# Designing a minibinder for a Paenibacillus HEPN domain protein

The target, a HEPN domain-containing protein from Paenibacillus: MSFKGDAVKSFLKRAKGKYSAAVYSFENEDYPAAVASLYYSAFQSVSALMIHRDVPENKHTQVRAWVGRELFKQGLISSDLAKMYNRLMDDRQDADYKPTVNITREVVESYFVPVKEFNSIILKMIQQEGLEDLDAFYIN

The starting design, a 67-residue minibinder: LVERLRDDDEAYDRLLRSPEFKAAFRSADPDALREIQRYTARFGRKEVVQILAESPEKRALLRRIIA

A model of the two together, with the target as the first chain:
Amino acid sequence: MSFKGDAVKSFLKRAKGKYSAAVYSFENEDYPAAVASLYYSAFQSVSALMIHRDVPENKHTQVRAWVGRELFKQGLISSDLAKMYNRLMDDRQDADYKPTVNITREVVESYFVPVKEFNSIILKMIQQEGLEDLDAFYIN
Amino acid sequence: LVERLRDDDEAYDRLLRSPEFKAAFRSADPDALREIQRYTARFGRKEVVQILAESPEKRALLRRIIA
Repeated sequence: MSFKGDAVKSFLKRAKGKYSAAVYSFENEDYPAAVASLYYSAFQSVSALMIHRDVPENKHTQVRAWVGRELFKQGLISSDLAKMYNRLMDDRQDADYKPTVNITREVVESYFVPVKEFNSIILKMIQQEGLEDLDAFYIN
Repeated sequence: LVERLRDDDEAYDRLLRSPEFKAAFRSADPDALREIQRYTARFGRKEVVQILAESPEKRALLRRIIA
């Protein structure tokens, strides 16, 4: 397998791993950690698609702009999923300043289904674009 | 172990410059050297080492060179 193929699969593996880490943090009532892990799950999923397409951008704000331009504006994700990505990025940034908890259980709960859907859409796109053996990376 | 390269920047740099690394990866994946250098600049050494350690083929190649 090419190094690019290895890199794509590595990021997909991490995206799935970060989702599981978010579940663990959520179950331990660490809501800032859970939301940060959910953000990284979505971010690494998008990064895998960008690597697959030879898109060189890798900074958080560049990836957010790419999601808006290349996924939302092209009709590949809903406006709700695009807004979810932007909110997750903001919430992850805010997690750096938490002496006080602003992130509730209900907020974190609201992210799990949309993040799973977001990652599934991206994974299907990578499969349709010819990378094989990706079934293990779907979030159950 | 290949995972040691994640925490040892000097060992990583020595590996990438070594003739053994260049020869092995040029033979197994002709574009790998250029891609590894590009991805190191893009994502950093820790990310690239993780990618290599997760690839069975490339992990095996590195294990032979490091040993």

The site combined helical target residues, including Phe3, Ala7, Phe11 and Ile51, with the target's N-terminus and its loop from Asp54 to Asn58. The binder approached mainly through its fourth and fifth helices, with several side chains gathered around target Phe3. All structures and binding effects described here were computed, not measured.

## Round 1: Positions 52 and 54

Phenylalanine in place of Leu52, together with lysine in place of Glu54, reduced predicted binding. In the starting binder, Leu52 had rested against target Phe3 and Glu54 had hydrogen-bonded to target Ser10. The variant could not be placed reliably, and either replacement might have been responsible.

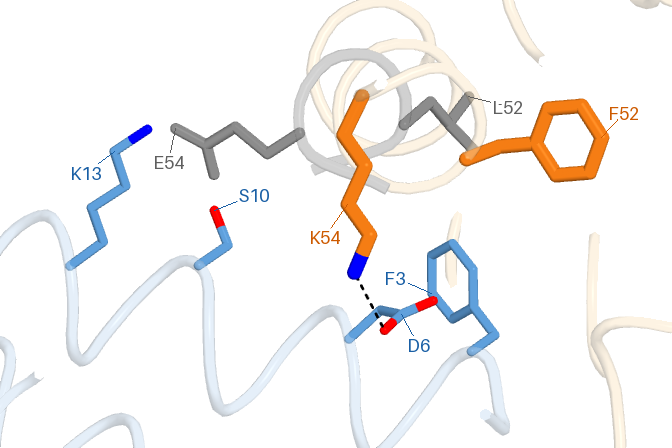
Phe52 and Lys54 near target Phe3, Ser10 and Lys13, with old side chains gray, new ones orange and target residues blue. Throughout, dashed lines are the polar contacts of just the one model drawn; the text follows the consensus of the predictions, so the two can differ.

## Round 2: Position 58

Leucine in place of the binder's Lys58 scored below the starting design. Lysine had touched target Phe3, hydrogen-bonded to the backbone of target Met1 and formed a salt bridge with target Asp6. The new arrangement was uncertain, but leucine's inability to make polar bonds may have mattered.

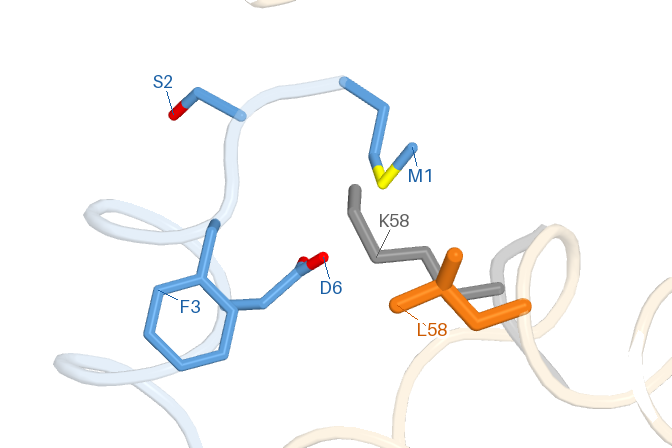
Leucine in place of Lys58, beside target Met1, Phe3 and Asp6.

## Round 3: Positions 39 and 52

Histidine in place of Tyr39, with tyrosine in place of Leu52, came out behind in the prediction. Both original side chains had touched target Phe3, and Tyr39 also reached the target's Ala7 and Ile51. No dependable binding geometry emerged, and the two effects could not be separated.

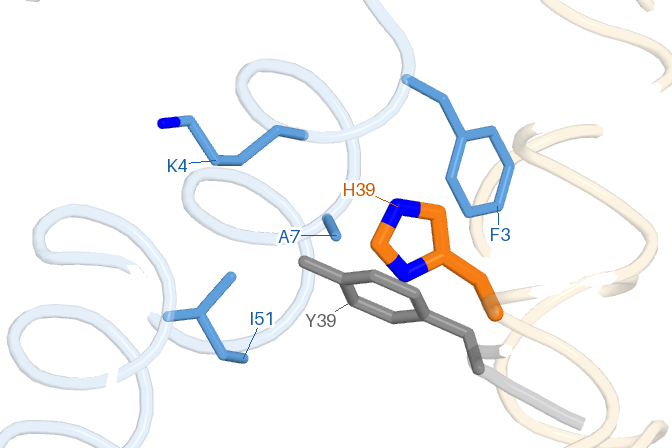
Histidine in place of Tyr39, near target Phe3, Ala7 and Ile51.

## Round 4: Position 43

Valine in place of Phe43 was predicted to be damaging. The binder's ring had lain against the target's Phe11, Ile51 and Asn58. The variant's position was unresolved, but valine was probably too small to span that surface.

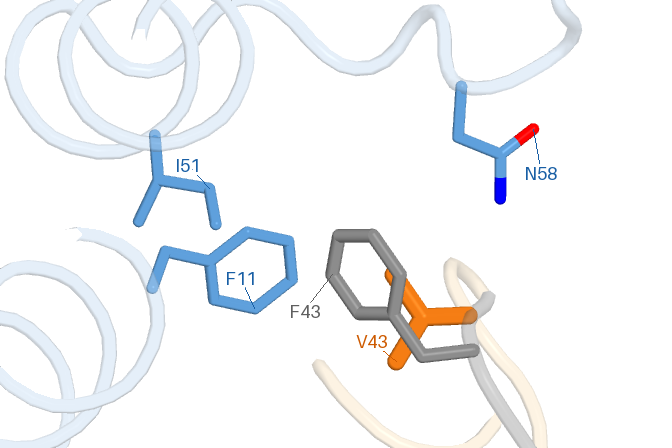
Valine in place of Phe43, facing target Phe11, Ile51 and Asn58.

## Round 5: Position 47

Valine in place of Glu47 improved predicted binding and was carried forward. The binder gave up a salt bridge with target Arg14 and gained contact with target Phe11. Covering an aromatic ring was apparently worth more here than the charge pair, perhaps because water competes for exposed charges.

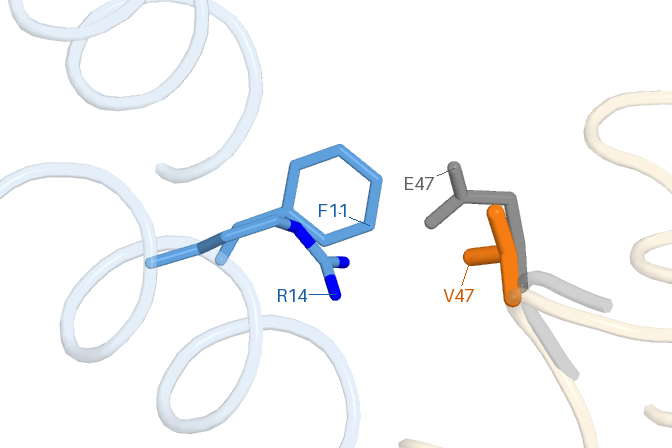
Valine in place of Glu47, beside target Phe11 and Arg14.

## Round 6: Position 51

Glutamine in place of the binder's Ile51 scored far below the best design so far. Isoleucine had nestled against target Phe3, Asp6, Ala7 and Ser10. The variant found no convincing placement, plausibly because burying a polar amide there was costly.

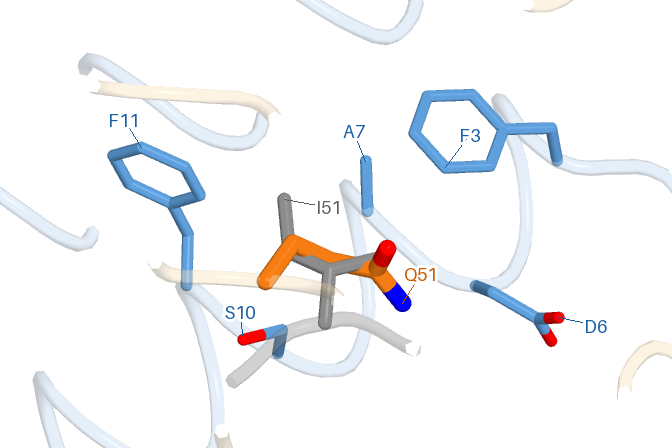
Glutamine in place of binder Ile51, near target Phe3, Asp6, Ala7 and Ser10.

## Round 7: Position 65

Valine in place of Ile65 came out ahead in the prediction and was kept. Neither side chain, in the binder's sixth helix, made lasting contact with the target. Elsewhere, Leu52 eased away from target Phe3. The contacts did not explain the gain.

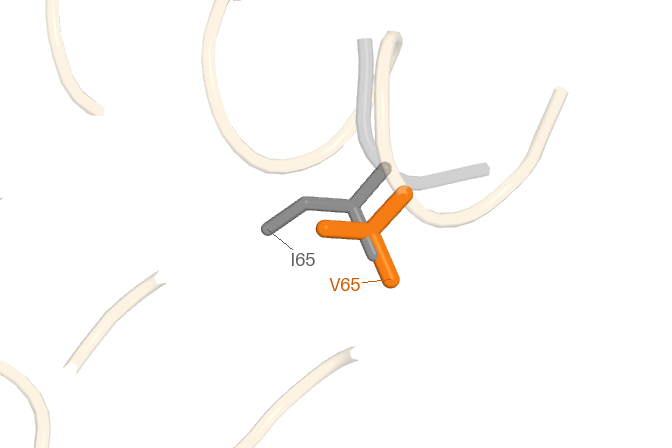
Valine in place of Ile65, with no target residue close enough to draw.

## Round 8: Position 39

Histidine in place of Tyr39, this time alone, sharply reduced predicted binding. The binder could no longer be positioned with confidence. A smaller, more polar ring was probably a poor cover for the hydrophobic patch formed by the target's Phe3, Ala7 and Ile51.

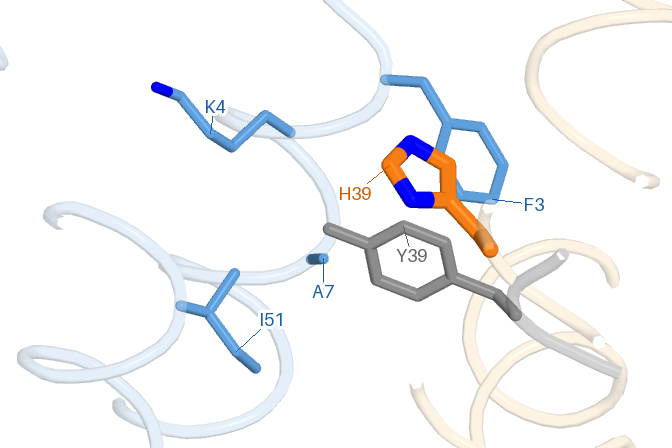
Histidine in place of Tyr39, shown with target Phe3, Ala7 and Ile51.

## Round 9: Position 42

With methionine in place of Arg42, predicted binding was essentially unchanged, and arginine stayed. Both residues leaned on target Pro56 and hydrogen-bonded through their own backbone to target Asn58, interactions that need no charge. Elsewhere, the binder's Leu52 regained contact with target Phe3, while its Lys58 packed less closely against target Asp6.

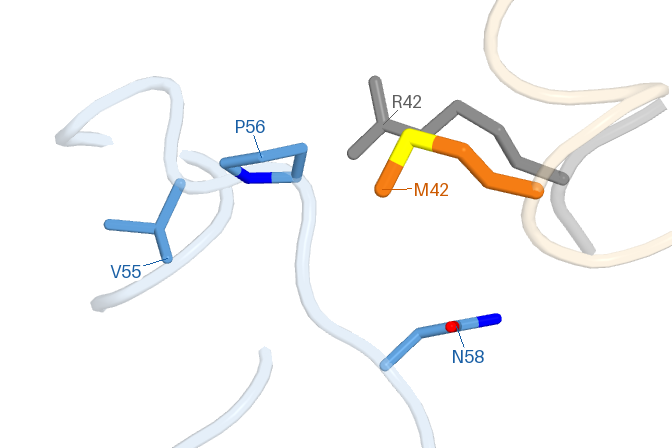
Methionine in place of Arg42, beside target Val55, Pro56 and Asn58.

## Round 10: Positions 51 and 52

Valine in place of the binder's Ile51, with glutamine in place of Leu52, fell far behind in the prediction. Isoleucine had sat centrally on the target helix, whereas Leu52 only grazed target Phe3. With no trustworthy model of the complex, the smaller side chain and the added polarity both remained suspects.

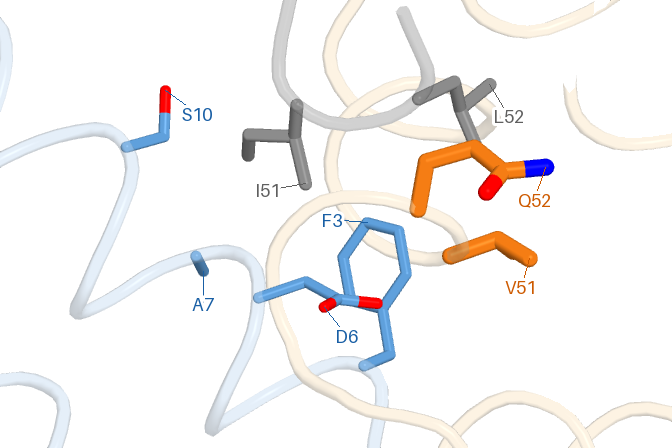
Val51 and Gln52 laid onto the earlier design's pose, near target Phe3, Asp6, Ala7 and Ser10.

## Round 11: Position 36

Leucine in place of Ile36 was predicted to be severely damaging. Isoleucine had pressed against target Phe3, and the variant's placement was uncertain. These side chains differ only in branching, which suggested that precise shape mattered, either against the target or within the binder.

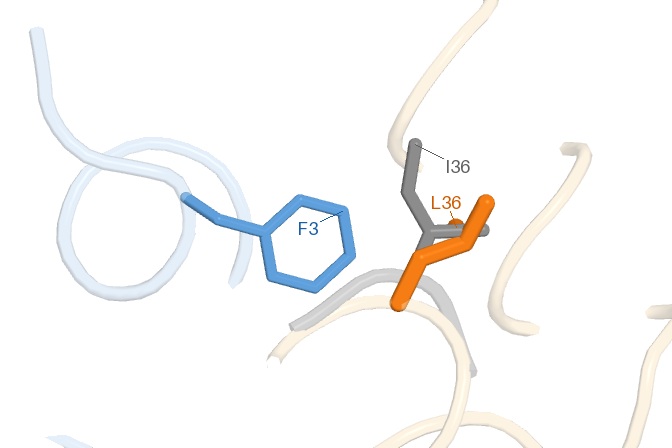
Leucine in place of Ile36, next to target Phe3.

## Round 12: Positions 35 and 58

Leucine in place of Glu35, with tryptophan in place of the binder's Lys58, scored above the best design so far, and both were retained. Leu35 kept the contact with target Phe3 and added target Lys4. Trp58 lay across target Met1, Ser2, Phe3 and Asp6, giving up lysine's salt bridge and its bond to Met1 but hydrogen-bonding to Asp6.

The binder's Asp29 and Leu52 also re-engaged target Phe3, and its Glu57 reached target Met1. Fuller coverage of the target's N-terminus may have helped, though neither replacement could be credited alone.

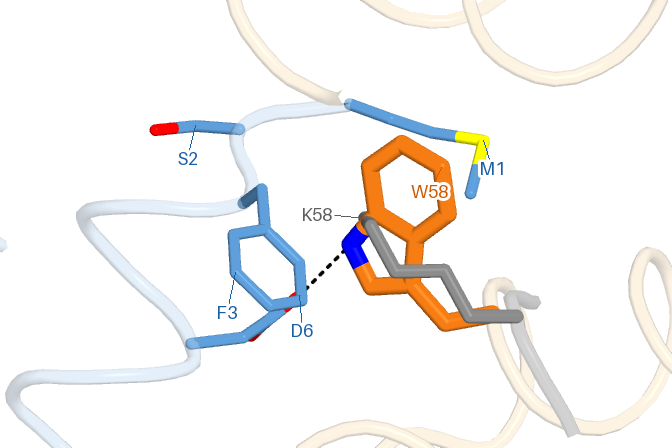
Tryptophan in place of Lys58, beside target Met1, Ser2, Phe3 and Asp6.

## Round 13: Position 51

Asparagine in place of the binder's Ile51 greatly reduced predicted binding. It hydrogen-bonded to target Ser10 but lost touch with target Phe3 and Asp6, while Tyr39 slipped off target Ala7. Even a new salt bridge from binder Glu54 to target Arg14 did not compensate. As with glutamine, polarity seemed a poor trade for hydrophobic fit.

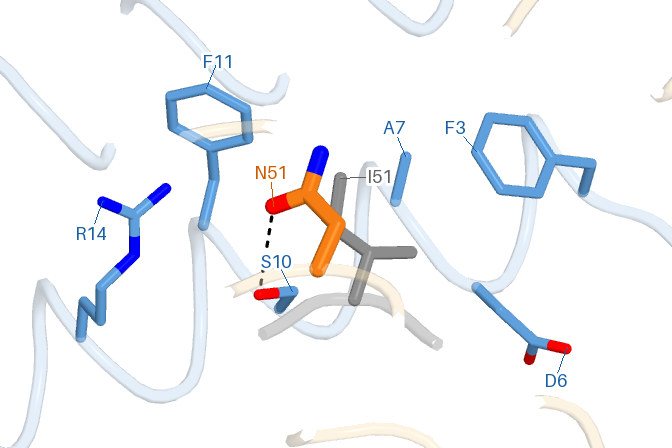
Asparagine in place of binder Ile51, near target Phe3, Asp6, Ala7 and Ser10.

## Round 14: Position 42

Lysine in place of Arg42 was predicted to be advantageous and was adopted. It preserved the contacts with target Pro56 and Asn58 and added a salt bridge to target Glu57, which neither arginine nor methionine had made. The binder's Arg38 and Tyr39 also settled against target Pro56, with Arg38 bonding to the backbone of target Asp54. This closer fit to the loop probably explained the gain.

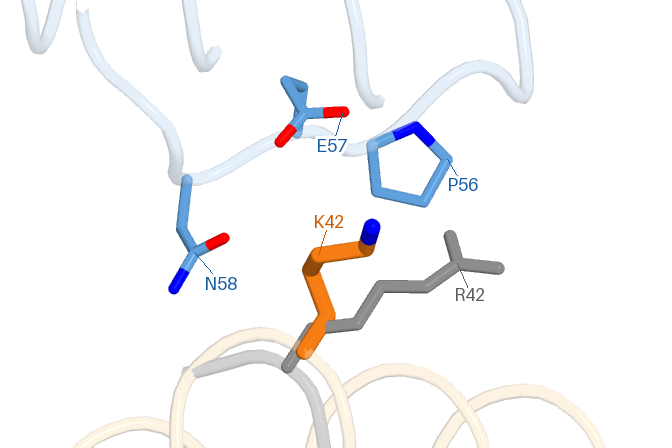
Lysine in place of Arg42, beside target Pro56, Glu57 and Asn58.

## Round 15: Position 54

Lysine in place of the binder's Glu54 scored far below the best design so far. The hydrogen bond to target Ser10 disappeared, and the new positive charge sat close to target Lys13, making repulsion a likely cause. Arg38 and Tyr39 also lost contact with target Pro56.

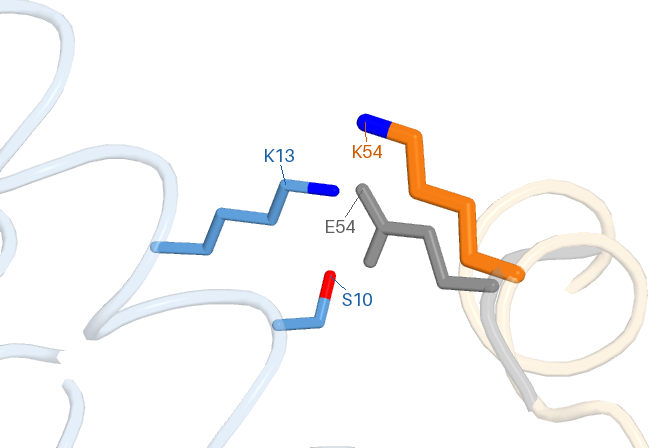
Lysine in place of Glu54, near target Ser10 and Lys13.

## Round 16: Positions 39 and 54

Tryptophan in place of Tyr39, with methionine in place of the binder's Glu54, came out behind in the prediction. The binder shifted: Trp39 left the target's Ala7 and Ile51 and met its Lys4 and Asp54. Met54 touched target Phe11 and Arg14, bonding to target Ser10 through its backbone, while Arg38 released the target loop. The new contacts apparently did not repay those lost, but the blame could not be divided.

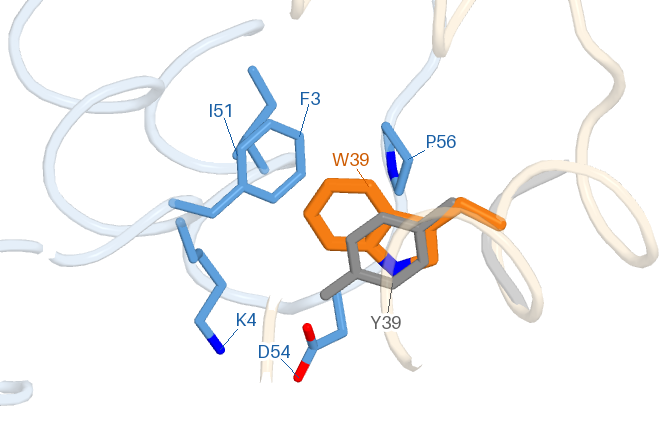
Tryptophan in place of Tyr39, with the old binder laid onto the new pose, near target Phe3, Lys4, Asp54 and Pro56.

## Round 17: Position 39

Methionine in place of Tyr39 reduced predicted binding. It still touched target Phe3 and Ala7 but missed the target's Ile51 and Pro56, and Arg38 again let go of the loop. A flexible chain seemed unable to bridge helix and loop as tyrosine's ring had.

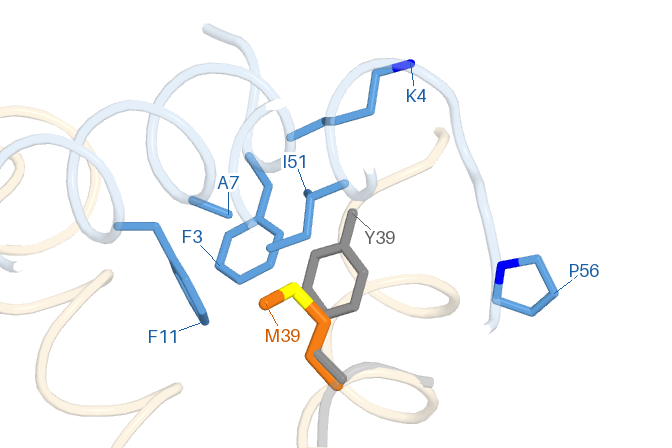
Methionine in place of Tyr39, near target Phe3, Ala7, Ile51 and Pro56.

## Round 18: Positions 42 and 58

Arginine in place of Lys42, with histidine in place of Trp58, was predicted to be highly damaging. Arg42 bonded to the backbone of target Val55 but lacked the salt bridge to target Glu57, and Arg38 and Tyr39 withdrew from the loop. The smaller His58 kept a hydrogen bond to target Asp6 but touched target Met1 instead of Ser2. Undoing the earlier lysine replacement probably contributed, while histidine's share remained unknown.

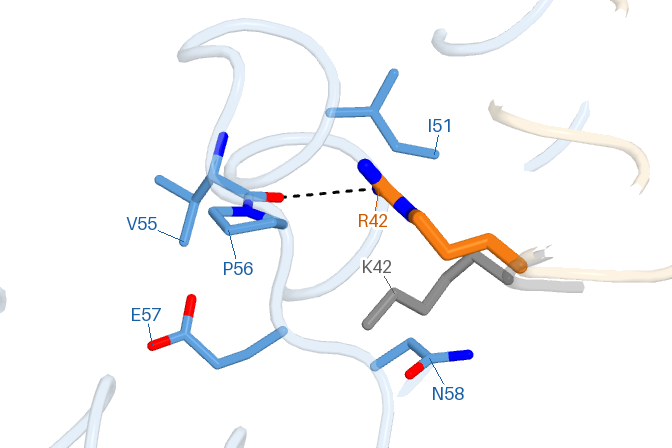
Arginine in place of Lys42, beside target Val55, Pro56, Glu57 and Asn58.

## What this target wants from a binder

The best design overall came from round 14: LVERLRDDDEAYDRLLRSPEFKAAFRSADPDALRLIQRYTAKFGRKVVVQILAESPEWRALLRRVIA

It carried Leu35, Lys42, Val47, Trp58 and Val65, scored far above the start, and had a confidently predicted interface.

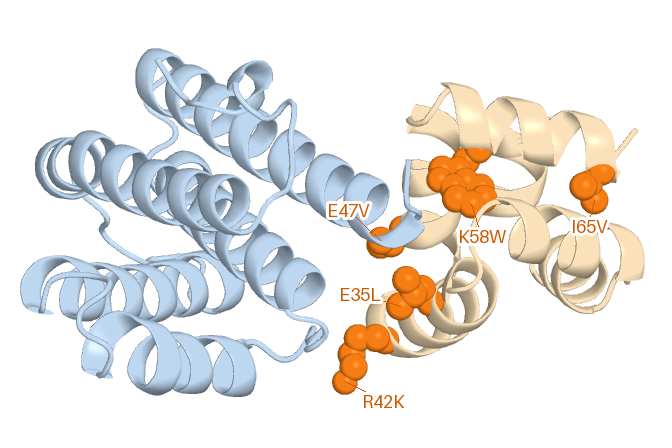
The final complex, with the target pale blue, the binder pale orange and side chains that differ from the start as orange spheres.

The predictions favored a closely fitted hydrophobic core around target Phe3, built on the binder's Ile36, Tyr39 and Ile51, with Leu52 alongside. Leu35 and Trp58, favored as a pair, extended that coverage. Beside target Phe11, the models preferred a large ring at binder position 43 and a small nonpolar side chain at 47.

At the edges, they favored binder Lys42 pairing with target Glu57, and binder Glu54 bonding to target Ser10. They argued against polar amides at binder position 51, positive charge at 54, leucine at 36 or 58, and histidine or methionine at 39. In these predictions, shape mattered in the core, and the value of a charge depended on exactly where it sat.